# Editing an antibody against an HTH hxlR-type domain-containing protein

Our target is an HTH hxlR-type domain-containing protein: MKNLYNLPCSIAQALNIIGDKWTLLIIRQLMLGYDTYSSIQERLEGIPSNLLSNRLKALEQDGLITAKLYQSHPPRYRYLLTESGRDLSDVFNSIILWGEKNLQKCHKKLTHSDCGHKIELTYYCPKCNKTINREDIVVTDSKHD

We start from this antibody Fv, numbered sequentially along each chain: VH: QVQLQESGPGLVKPSETLSLTCTVSGFSVTSYDLHWVRQAPGKGLEWLGVIFYFGHTEYNTPFTSRLTISVDTSKNQFSLKLSSVTAADTAVYYCARRDEGGLDHWGQGTLVTVSS VL: EIVLTQSPDFQSVTPKEKVTITCRASQSVDDYLHWYQQKPDQSPKLLIKHASELESGIPSRFSGSGSGTDFTLTINSLEAEDAATYYCQQDLGTPWTFGQGTKLEIK

In silico complex, binder last:
């Protein structure tokens, strides 16, 4: 259906799943509790019906959601995030932080629920038991056999 | 072995309701989006509407007040009802299914003539 | 409504020649553009899905290209059995629409 990257890197493989205009926005609606086709479509003004249908099927095939039939005649489904789908929360949080810093008309903020203050992204090394700087992070290749 | 077959009366009087059933085999009506398309004699293809596998329907604009598409999951069938027909509704009517791109299987079509 | 305009409306063609049919959409349909063949007294048959993906069982002389608003169906070496009417169809925006058709005849 879509042009797929045939690259070994994790970013390219992730983009094959979530890299189109609508997929992350659909997942966001599920995170907010909009779990039926019609509720998602209402929230995503302008999304074409075939595109939403195809994306929901693809997300299920990729293991990010499951579909649960709740009415038989006509058939009606609720869509539930899997653990893999919920793991994208950190990706969304990173997008929000980047947008808050770099985009002029971003209205969303990521704040600590207890105190209401803005939070920031840090990197933690569990072996060293400390926060490390972005400059100290390297990407290493997997061993190929 | 995927098959779709239209059935229903070939002659319908003006102002009455045109009613067709599509019986499918080789797949479940709950797994695919299901369409009705028609073709007036000597004319092109005209999309009428769809029922998605999750039960949502969408109809072409001129038909929104007259057209009903429904599915019967226990019989593995879906149907079309077009009310208040006129001679302009004379056409070959096709049922078809969609997977993820285009209408990959079509019925053979059934001619419906609207005449007194 | 997204209007699809095919060109030409009609073409008389000699066997073994290359045939090109175009479809232009009034607004972008991305790759939600499909091609069908309809022979006389038969139902339409899907040839190409998503602009360029050949449907299973369709001869390799058929190919499709394009995205957005401009699409092309090509028959590389026409055979007598390819005499038919060809339709493009978009299924991105409702109402879903077909082009007006291109009739190919054999000289």
């Amino acid at each position: 259906m879509k042009n797929l990257y045939n690259l070994p890197c994790s970013i390219a493989q992730a983009l094959n799943i979530i890299g189109d205009k609508w997929t992350l926005l659909i997942i966001r609606q599920l995170m907010l509790g909009y779990d039926t086709y019609s509720s998602i479509q209402e929230r995503l003004e302008g999304i074409p019906s075939n595109l939403l249908s195809n994306r929901l099927k693809a997300l299920e095939q990729d293991g990010l959601i499951t579909a649960k039939l709740y009415q038989s005649h006509p058939p009606r489904y609720r869509y539930l995030l899997t653990e893999s789908g919920r793991d994208l929360s950190d990706v969304f949080n990173s997008i929000i932080l980047w947008g808050e810093k770099n985009l002029q008309k971003c209205h969303k903020k990521l704040t600590h629920s207890d105190c209401g203050h803005k939070i920031e992204l840090t990197y933690y090394c569990p072996k060293c038991n400390k926060t490390i700087n972005r400059e100290d992070i390297v990407v290493t290749d997997s061993k190929h056999d | 072995q995927v098959q779709l077959q239209e059935s229903g009366p070939g002659l319908v009087k003006p102002s009455e309701t045109l009613s067709l059933t599509c019986t499918v085999s080789g797949f479940s009506v709950t797994s695919y989006d299901l369409h009705w398309v028609r073709q007036a004699p000597g004319k092109g293809l005209e999309w009428l509407g769809v029922i998605f596998y999750f039960g949502h329907t969408e109809y072409n604009t001129p038909f929104t007040s007259r057209l009903t598409i429904s599915v019967d999951t226990s019989k593995n069938q879906f149907s079309l009802k077009l009310s208040s027909v006129t001679a302009a509704d004379t056409a070959v009517y096709y049922c078809a299914r969609r997977d993820e791109g285009g209408l990959d299987h079509w019925g053979q079509g059934t001619l419906v003539t609207v005449s007194s | 409504e997204i209007v699809l305009t095919q060109s030409p409306d009609f073409q008389s063609v000699t066997p073994k020649e290359k045939v090109t049919i175009t479809c232009r959409a009034s607004q972008s349909v991305d790759d939600y553009l499909h091609w069908y063949q309809q022979k006389p007294d038969q139902s339409p048959k899907l040839l190409i899905k998503h602009a360029s993906e050949l449907e299973s069982g369709i001869p390799s002389r058929f190919s499709g290209s394009g995205s957005g608003t401009d699409f092309t169906l090509t028959i590389n070496s026409l055979e007598a059995e390819d005499a038919a009417t060809y339709y493009c169809q978009q299924d991105l925006g409702t109402p879903w629409t077909f082009g007006q058709g291109t009739k190919l005849e054999i000289k």

Every structure and every change in binding here is predicted, not measured.

## Trial 1: heavy F52S and F54I

We begin with two aromatic rings: heavy Phe52 rests against target Ser49 and Ser53, and heavy Phe54 against target Tyr37, Ser53 and Tyr77. The predicted verdict on F52S with F54I is destabilizing for binding, so the starting design remains our incumbent, the best so far. No reliable pose emerges. Serine and isoleucine probably cannot replace those broad faces, though we cannot separate their effects.

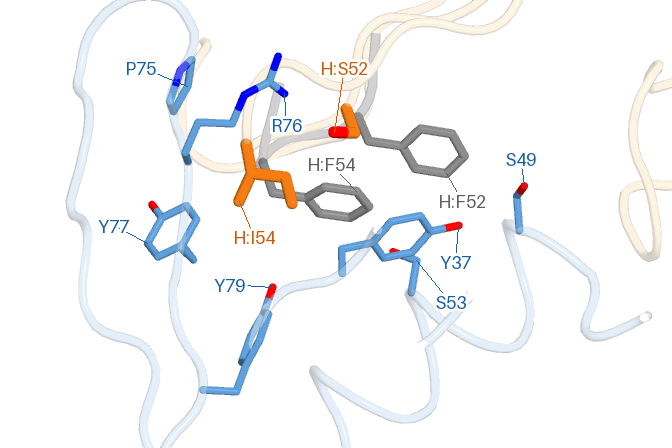
Heavy F52S and F54I on the earlier pose, with old side chains gray, new ones orange, and target residues, including Tyr37, Ser53 and Tyr77, blue. In every panel, a dashed line is a polar contact in that particular model; only those that persist from model to model count as bonds in the text.

## Trial 2: light D91G

Light Asp91 lies against target Asn50 and hydrogen-bonds to it through both backbone and side chain. Against the target, D91G makes for a worse predicted binder. Its placement is uncertain, but glycine removes the side chain and may loosen the loop that positions the backbone bond.

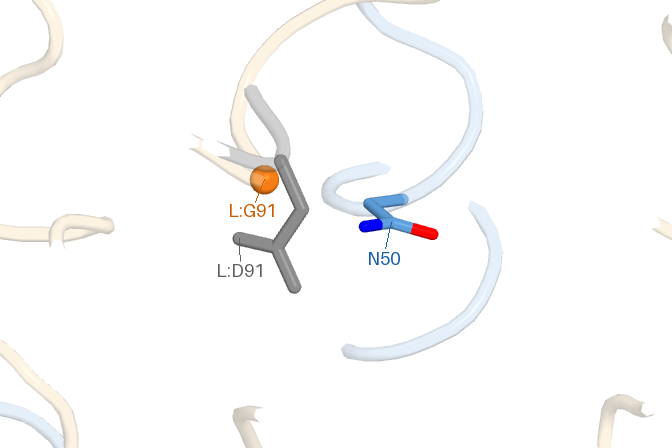
Light D91G on the earlier pose, beside target Asn50.

## Trial 3: heavy G55L and light Y32T

The backbone of heavy Gly55 hydrogen-bonds to target Pro75 and Arg76, while light Tyr32 leans on target Leu51. With G55L and Y32T in place, modelled binding is weaker than the incumbent's. We get no trustworthy pose. Leucine may strain a turn suited to glycine, although either edit could be responsible.

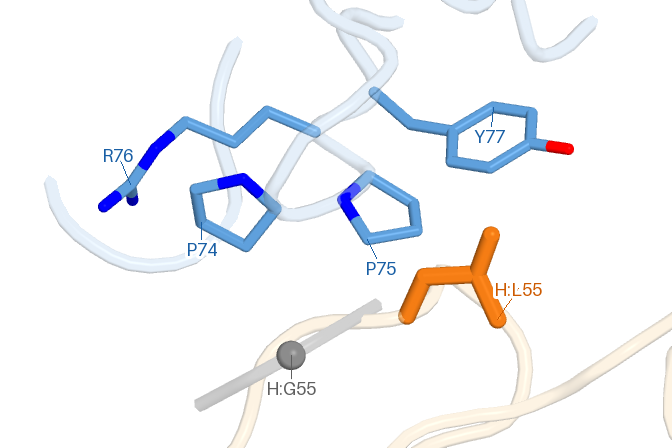
Heavy G55L near target Pro75 and Arg76.

## Trial 4: light T94N and W96V

Light Thr94 has no lasting target contact, and light Trp96 presses on target Asn50. Carrying T94N and W96V, the binder is expected to attach more firmly, and it becomes the incumbent.

Light Asn94 finds no steady partner here, light Val96 only grazes target Asn50, and light Asp91 keeps just its backbone bond. These losses do not explain the gain. Perhaps removing a bulky ring lets target Asn50 settle more comfortably.

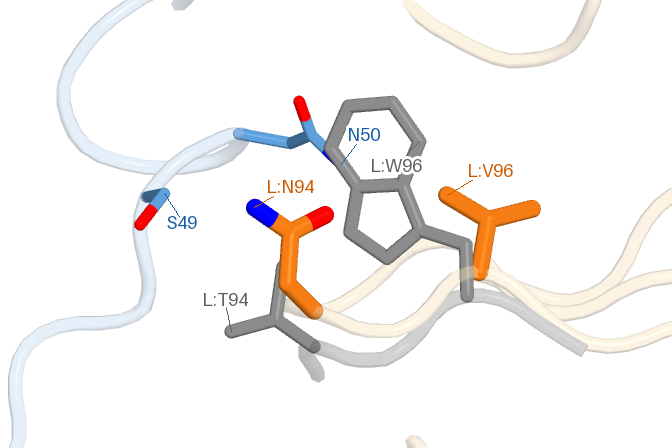
Light T94N and W96V beside target Ser49 and Asn50.

## Trial 5: heavy Y53D

Heavy Tyr53 lies along target Lys57 and hydrogen-bonds to target Tyr79. For Y53D, the computed verdict is destabilizing for binding.

Heavy Asp53 and Asp33 both gain salt bridges to target Lys57. Among other changes, however, heavy Ser31 and Asp33 lose hydrogen bonds, and heavy Val71 leaves target Pro75. Pairing charges apparently does not repay the loss of tyrosine's ring and hydroxyl.

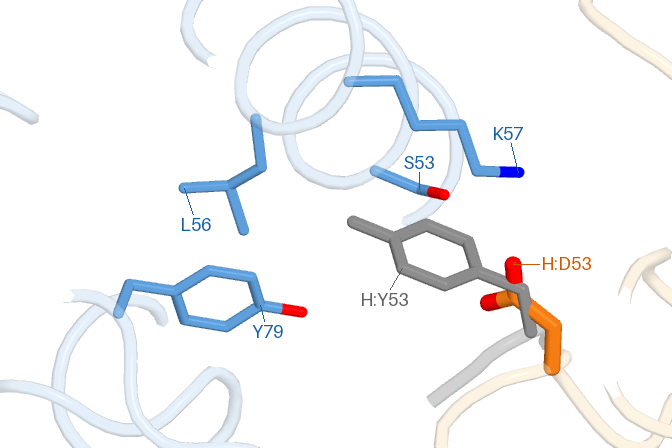
Heavy Y53D near target Lys57 and Tyr79.

## Trial 6: light Y32E

We return to light Tyr32, which sits against target Leu51. Y32E makes for a better predicted binder, and we carry it forward.

The glutamate hardly reaches target Leu51. Meanwhile, target Lys57 gains a salt bridge with heavy Asp33, loses its bond to the heavy Ser31 backbone, and comes near the like charge of heavy Arg98. The benefit may therefore be indirect, through that salt bridge.

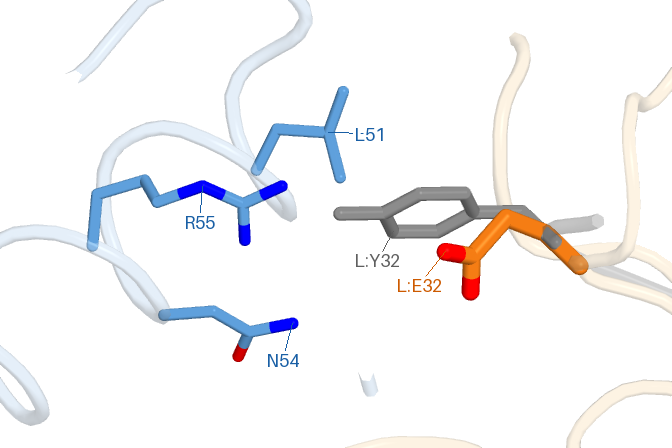
Light Y32E with target Leu51, Asn54 and Arg55.

## Trial 7: light D31N and G93S

Light Asp31 just brushes target Met1, and light Gly93 has no regular partner. With D31N and G93S in place, predicted binding is stronger than the incumbent's, so both edits stay.

Neither new residue holds a target contact. Heavy Arg98 is no longer close to target Lys57, and light Leu92 leaves target Leu51. Reduced repulsion between the positive charges might help, but the contacts offer no clear explanation.

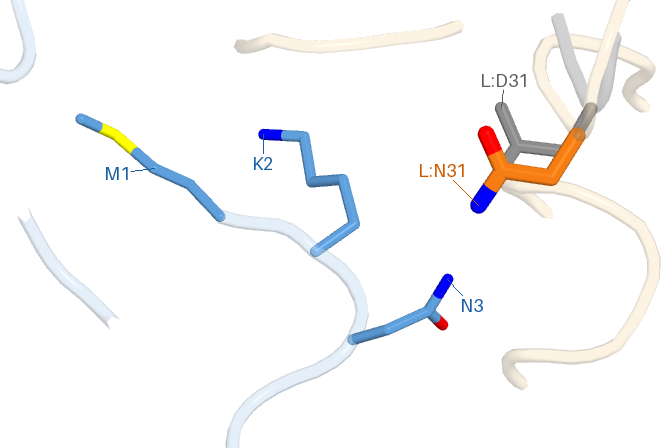
Light D31N near target Met1, Lys2 and Asn3.

## Trial 8: heavy Y53F and light N94T

In the incumbent, heavy Tyr53 touches target Lys57 and Tyr77 and hydrogen-bonds to target Tyr79, while light Asn94 now hydrogen-bonds to target Asn50. Carrying Y53F and N94T, the binder is predicted to attach far less firmly. No dependable pose results. Phenylalanine lacks the hydroxyl and threonine has less reach than asparagine, so both bonds may be lost.

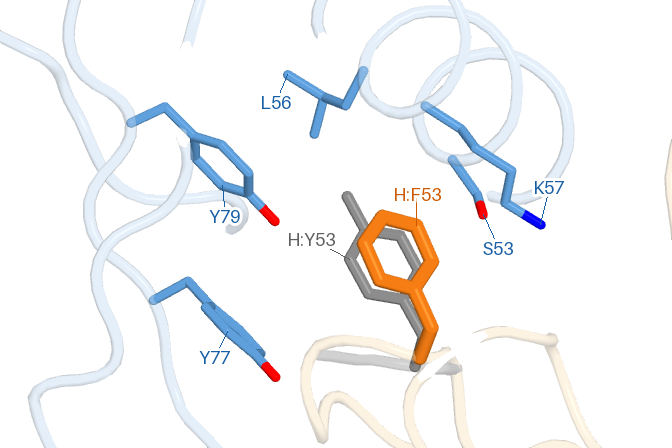
Heavy Y53F among target Lys57, Tyr77 and Tyr79.

## Trial 9: heavy S31A and F54P

Heavy Ser31 skims target Lys57, and heavy Phe54 nestles against target Tyr37, Ser53 and Tyr77. The modelled verdict on S31A with F54P is strongly destabilizing for binding.

The antibody shifts. Heavy Pro54 meets target Ala67, Tyr77 and Tyr79, and the heavy Ala31 backbone bonds to target Lys57. Heavy Asp33 loses its salt bridge, and heavy Phe52 trades target Ser49 and Asn50 for Tyr37. Proline plausibly reshapes the loop, though its effect is not isolated.

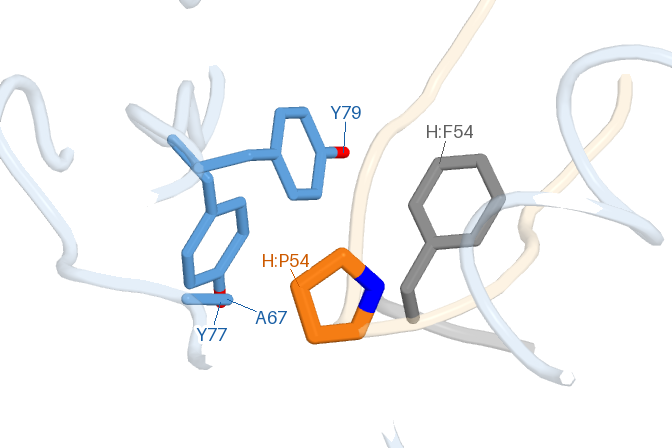
Heavy F54P near target Ala67, Tyr77 and Tyr79, with the old binder laid onto the new pose.

## Trial 10: heavy E58D and light N94G

Heavy Glu58 hydrogen-bonds to target Ser49, and light Asn94 to its neighbor, target Asn50. Together, E58D and N94G make for a far worse predicted binder. The geometry is unresolved, but the shorter aspartate may fall short of its partner, and glycine has no side chain to offer.

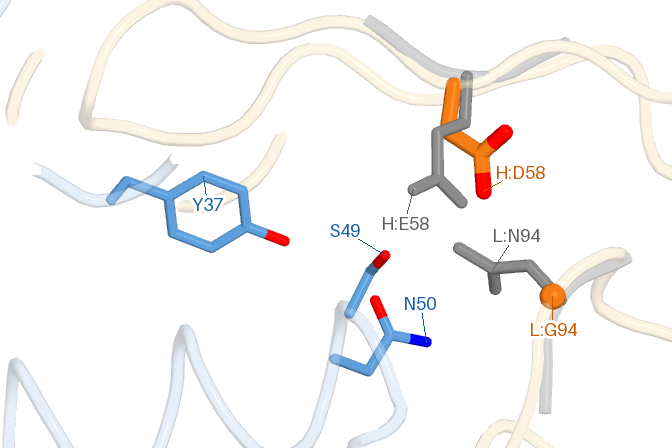
Heavy E58D and light N94G with target Tyr37, Ser49 and Asn50.

## Trial 11: heavy S31Q and F52L

Heavy Ser31 scarcely meets target Lys57, whereas heavy Phe52 covers target Ser49, Asn50 and Ser53. With S31Q and F52L in place, computed binding is far weaker than the incumbent's. No convincing pose appears. Leucine may cover this helix less well than a flat ring, or glutamine may crowd the edge.

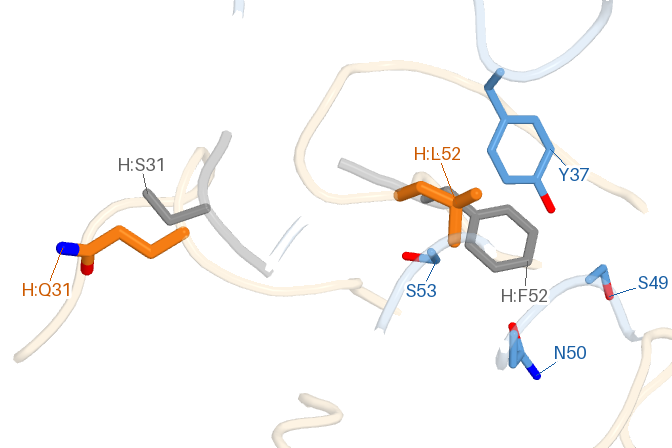
Heavy S31Q and F52L with target Ser49, Asn50 and Ser53.

## Trial 12: heavy R98Q

Heavy Arg98 rests on target Asn50 and hydrogen-bonds to target Asn54. Carrying R98Q alone, the binder is expected to attach much less firmly. Glutamine makes only glancing contact with target Asn54 and Lys57. Arginine's length and hydrogen-bond donors seem necessary to engage both asparagines.

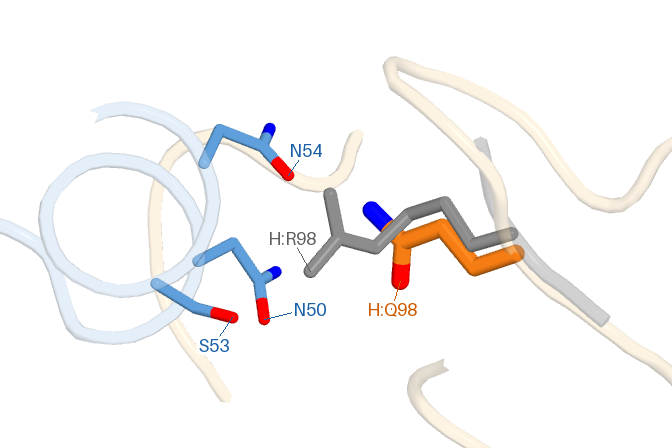
Heavy R98Q beside target Asn50, Ser53 and Asn54.

## Trial 13: heavy F52Q and R98S

Heavy Phe52 and Arg98 both touch target Asn50, with the ring also on target Ser49 and Ser53 and the arginine bonded to target Asn54. The predicted verdict on F52Q with R98S is severely destabilizing for binding. We cannot place this variant reliably, but the result fits the earlier losses at both positions.

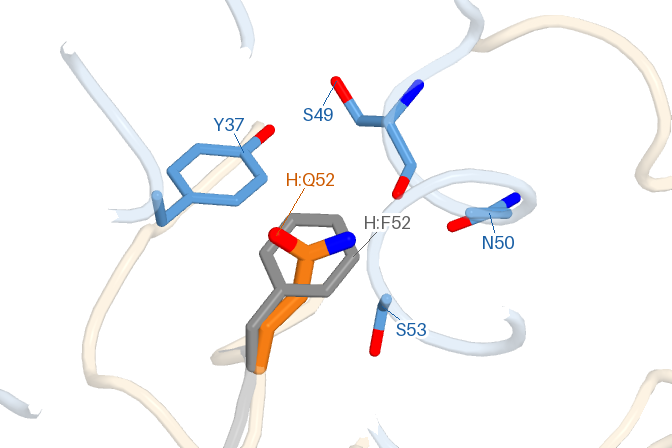
Heavy F52Q on the earlier pose, near target Ser49, Asn50 and Ser53.

## Trial 14: light N31D and N94D

Light Asn31 has no consistent partner, while light Asn94 bonds to target Asn50. Against the target, N31D with N94D makes for a much worse predicted binder. The pose is uncertain. Aspartate resembles asparagine in shape, but its side chain cannot donate a hydrogen bond; that, or the added negative charge, may be the cost.

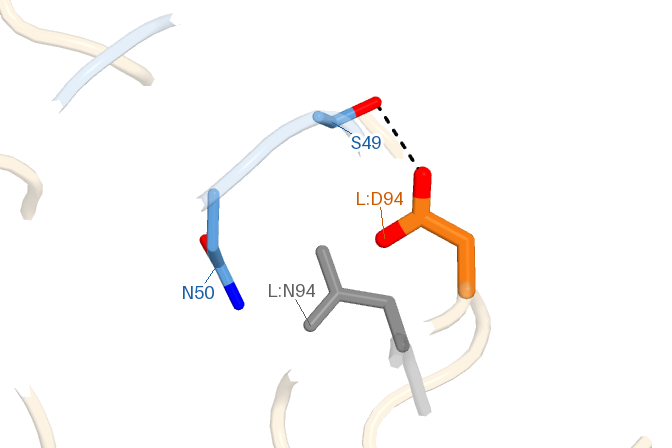
Light N94D beside target Ser49 and Asn50.

## Light D31N, Y32E, G93S, T94N and W96V together

Our overall best comes from trial 7. It is predicted to bind far better than the start, with moderate confidence in its interface: VH: QVQLQESGPGLVKPSETLSLTCTVSGFSVTSYDLHWVRQAPGKGLEWLGVIFYFGHTEYNTPFTSRLTISVDTSKNQFSLKLSSVTAADTAVYYCARRDEGGLDHWGQGTLVTVSS VL: EIVLTQSPDFQSVTPKEKVTITCRASQSVDNELHWYQQKPDQSPKLLIKHASELESGIPSRFSGSGSGTDFTLTINSLEAEDAATYYCQQDLSNPVTFGQGTKLEIK

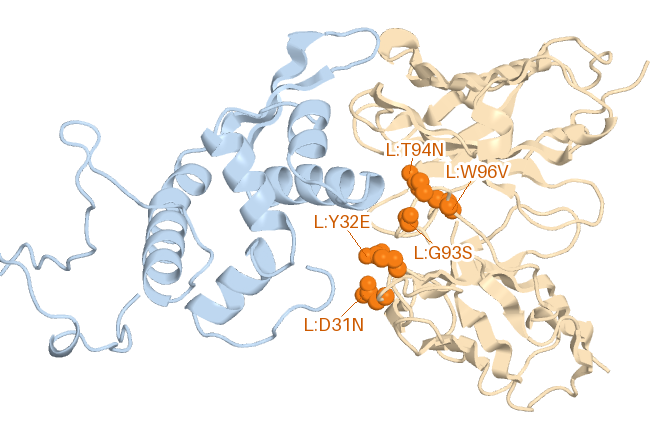
The final complex, target pale blue and binder pale orange, with the changed side chains as orange spheres.

So what does this target want? The predictions favor keeping the heavy-chain aromatics: Phe52 against the helix carrying target Ser49 and Ser53, Phe54 against target Tyr37 and Tyr77, and Tyr53 offering its hydroxyl to target Tyr79.

Around them, the models favor polar partners with suitable reach: heavy Glu58 for target Ser49, heavy Arg98 for target Asn54, heavy Asp33 for target Lys57, and light Asn94 and the light Asp91 backbone for target Asn50. On the light chain they prefer glutamate to tyrosine at 32 and, alongside Asn94, accept the smaller valine at 96.

They disfavor shortening heavy Arg98, trading heavy Tyr53 for a salt bridge and, on the evidence of paired edits only, replacing heavy Phe52, Phe54, Gly55 or light Asn94.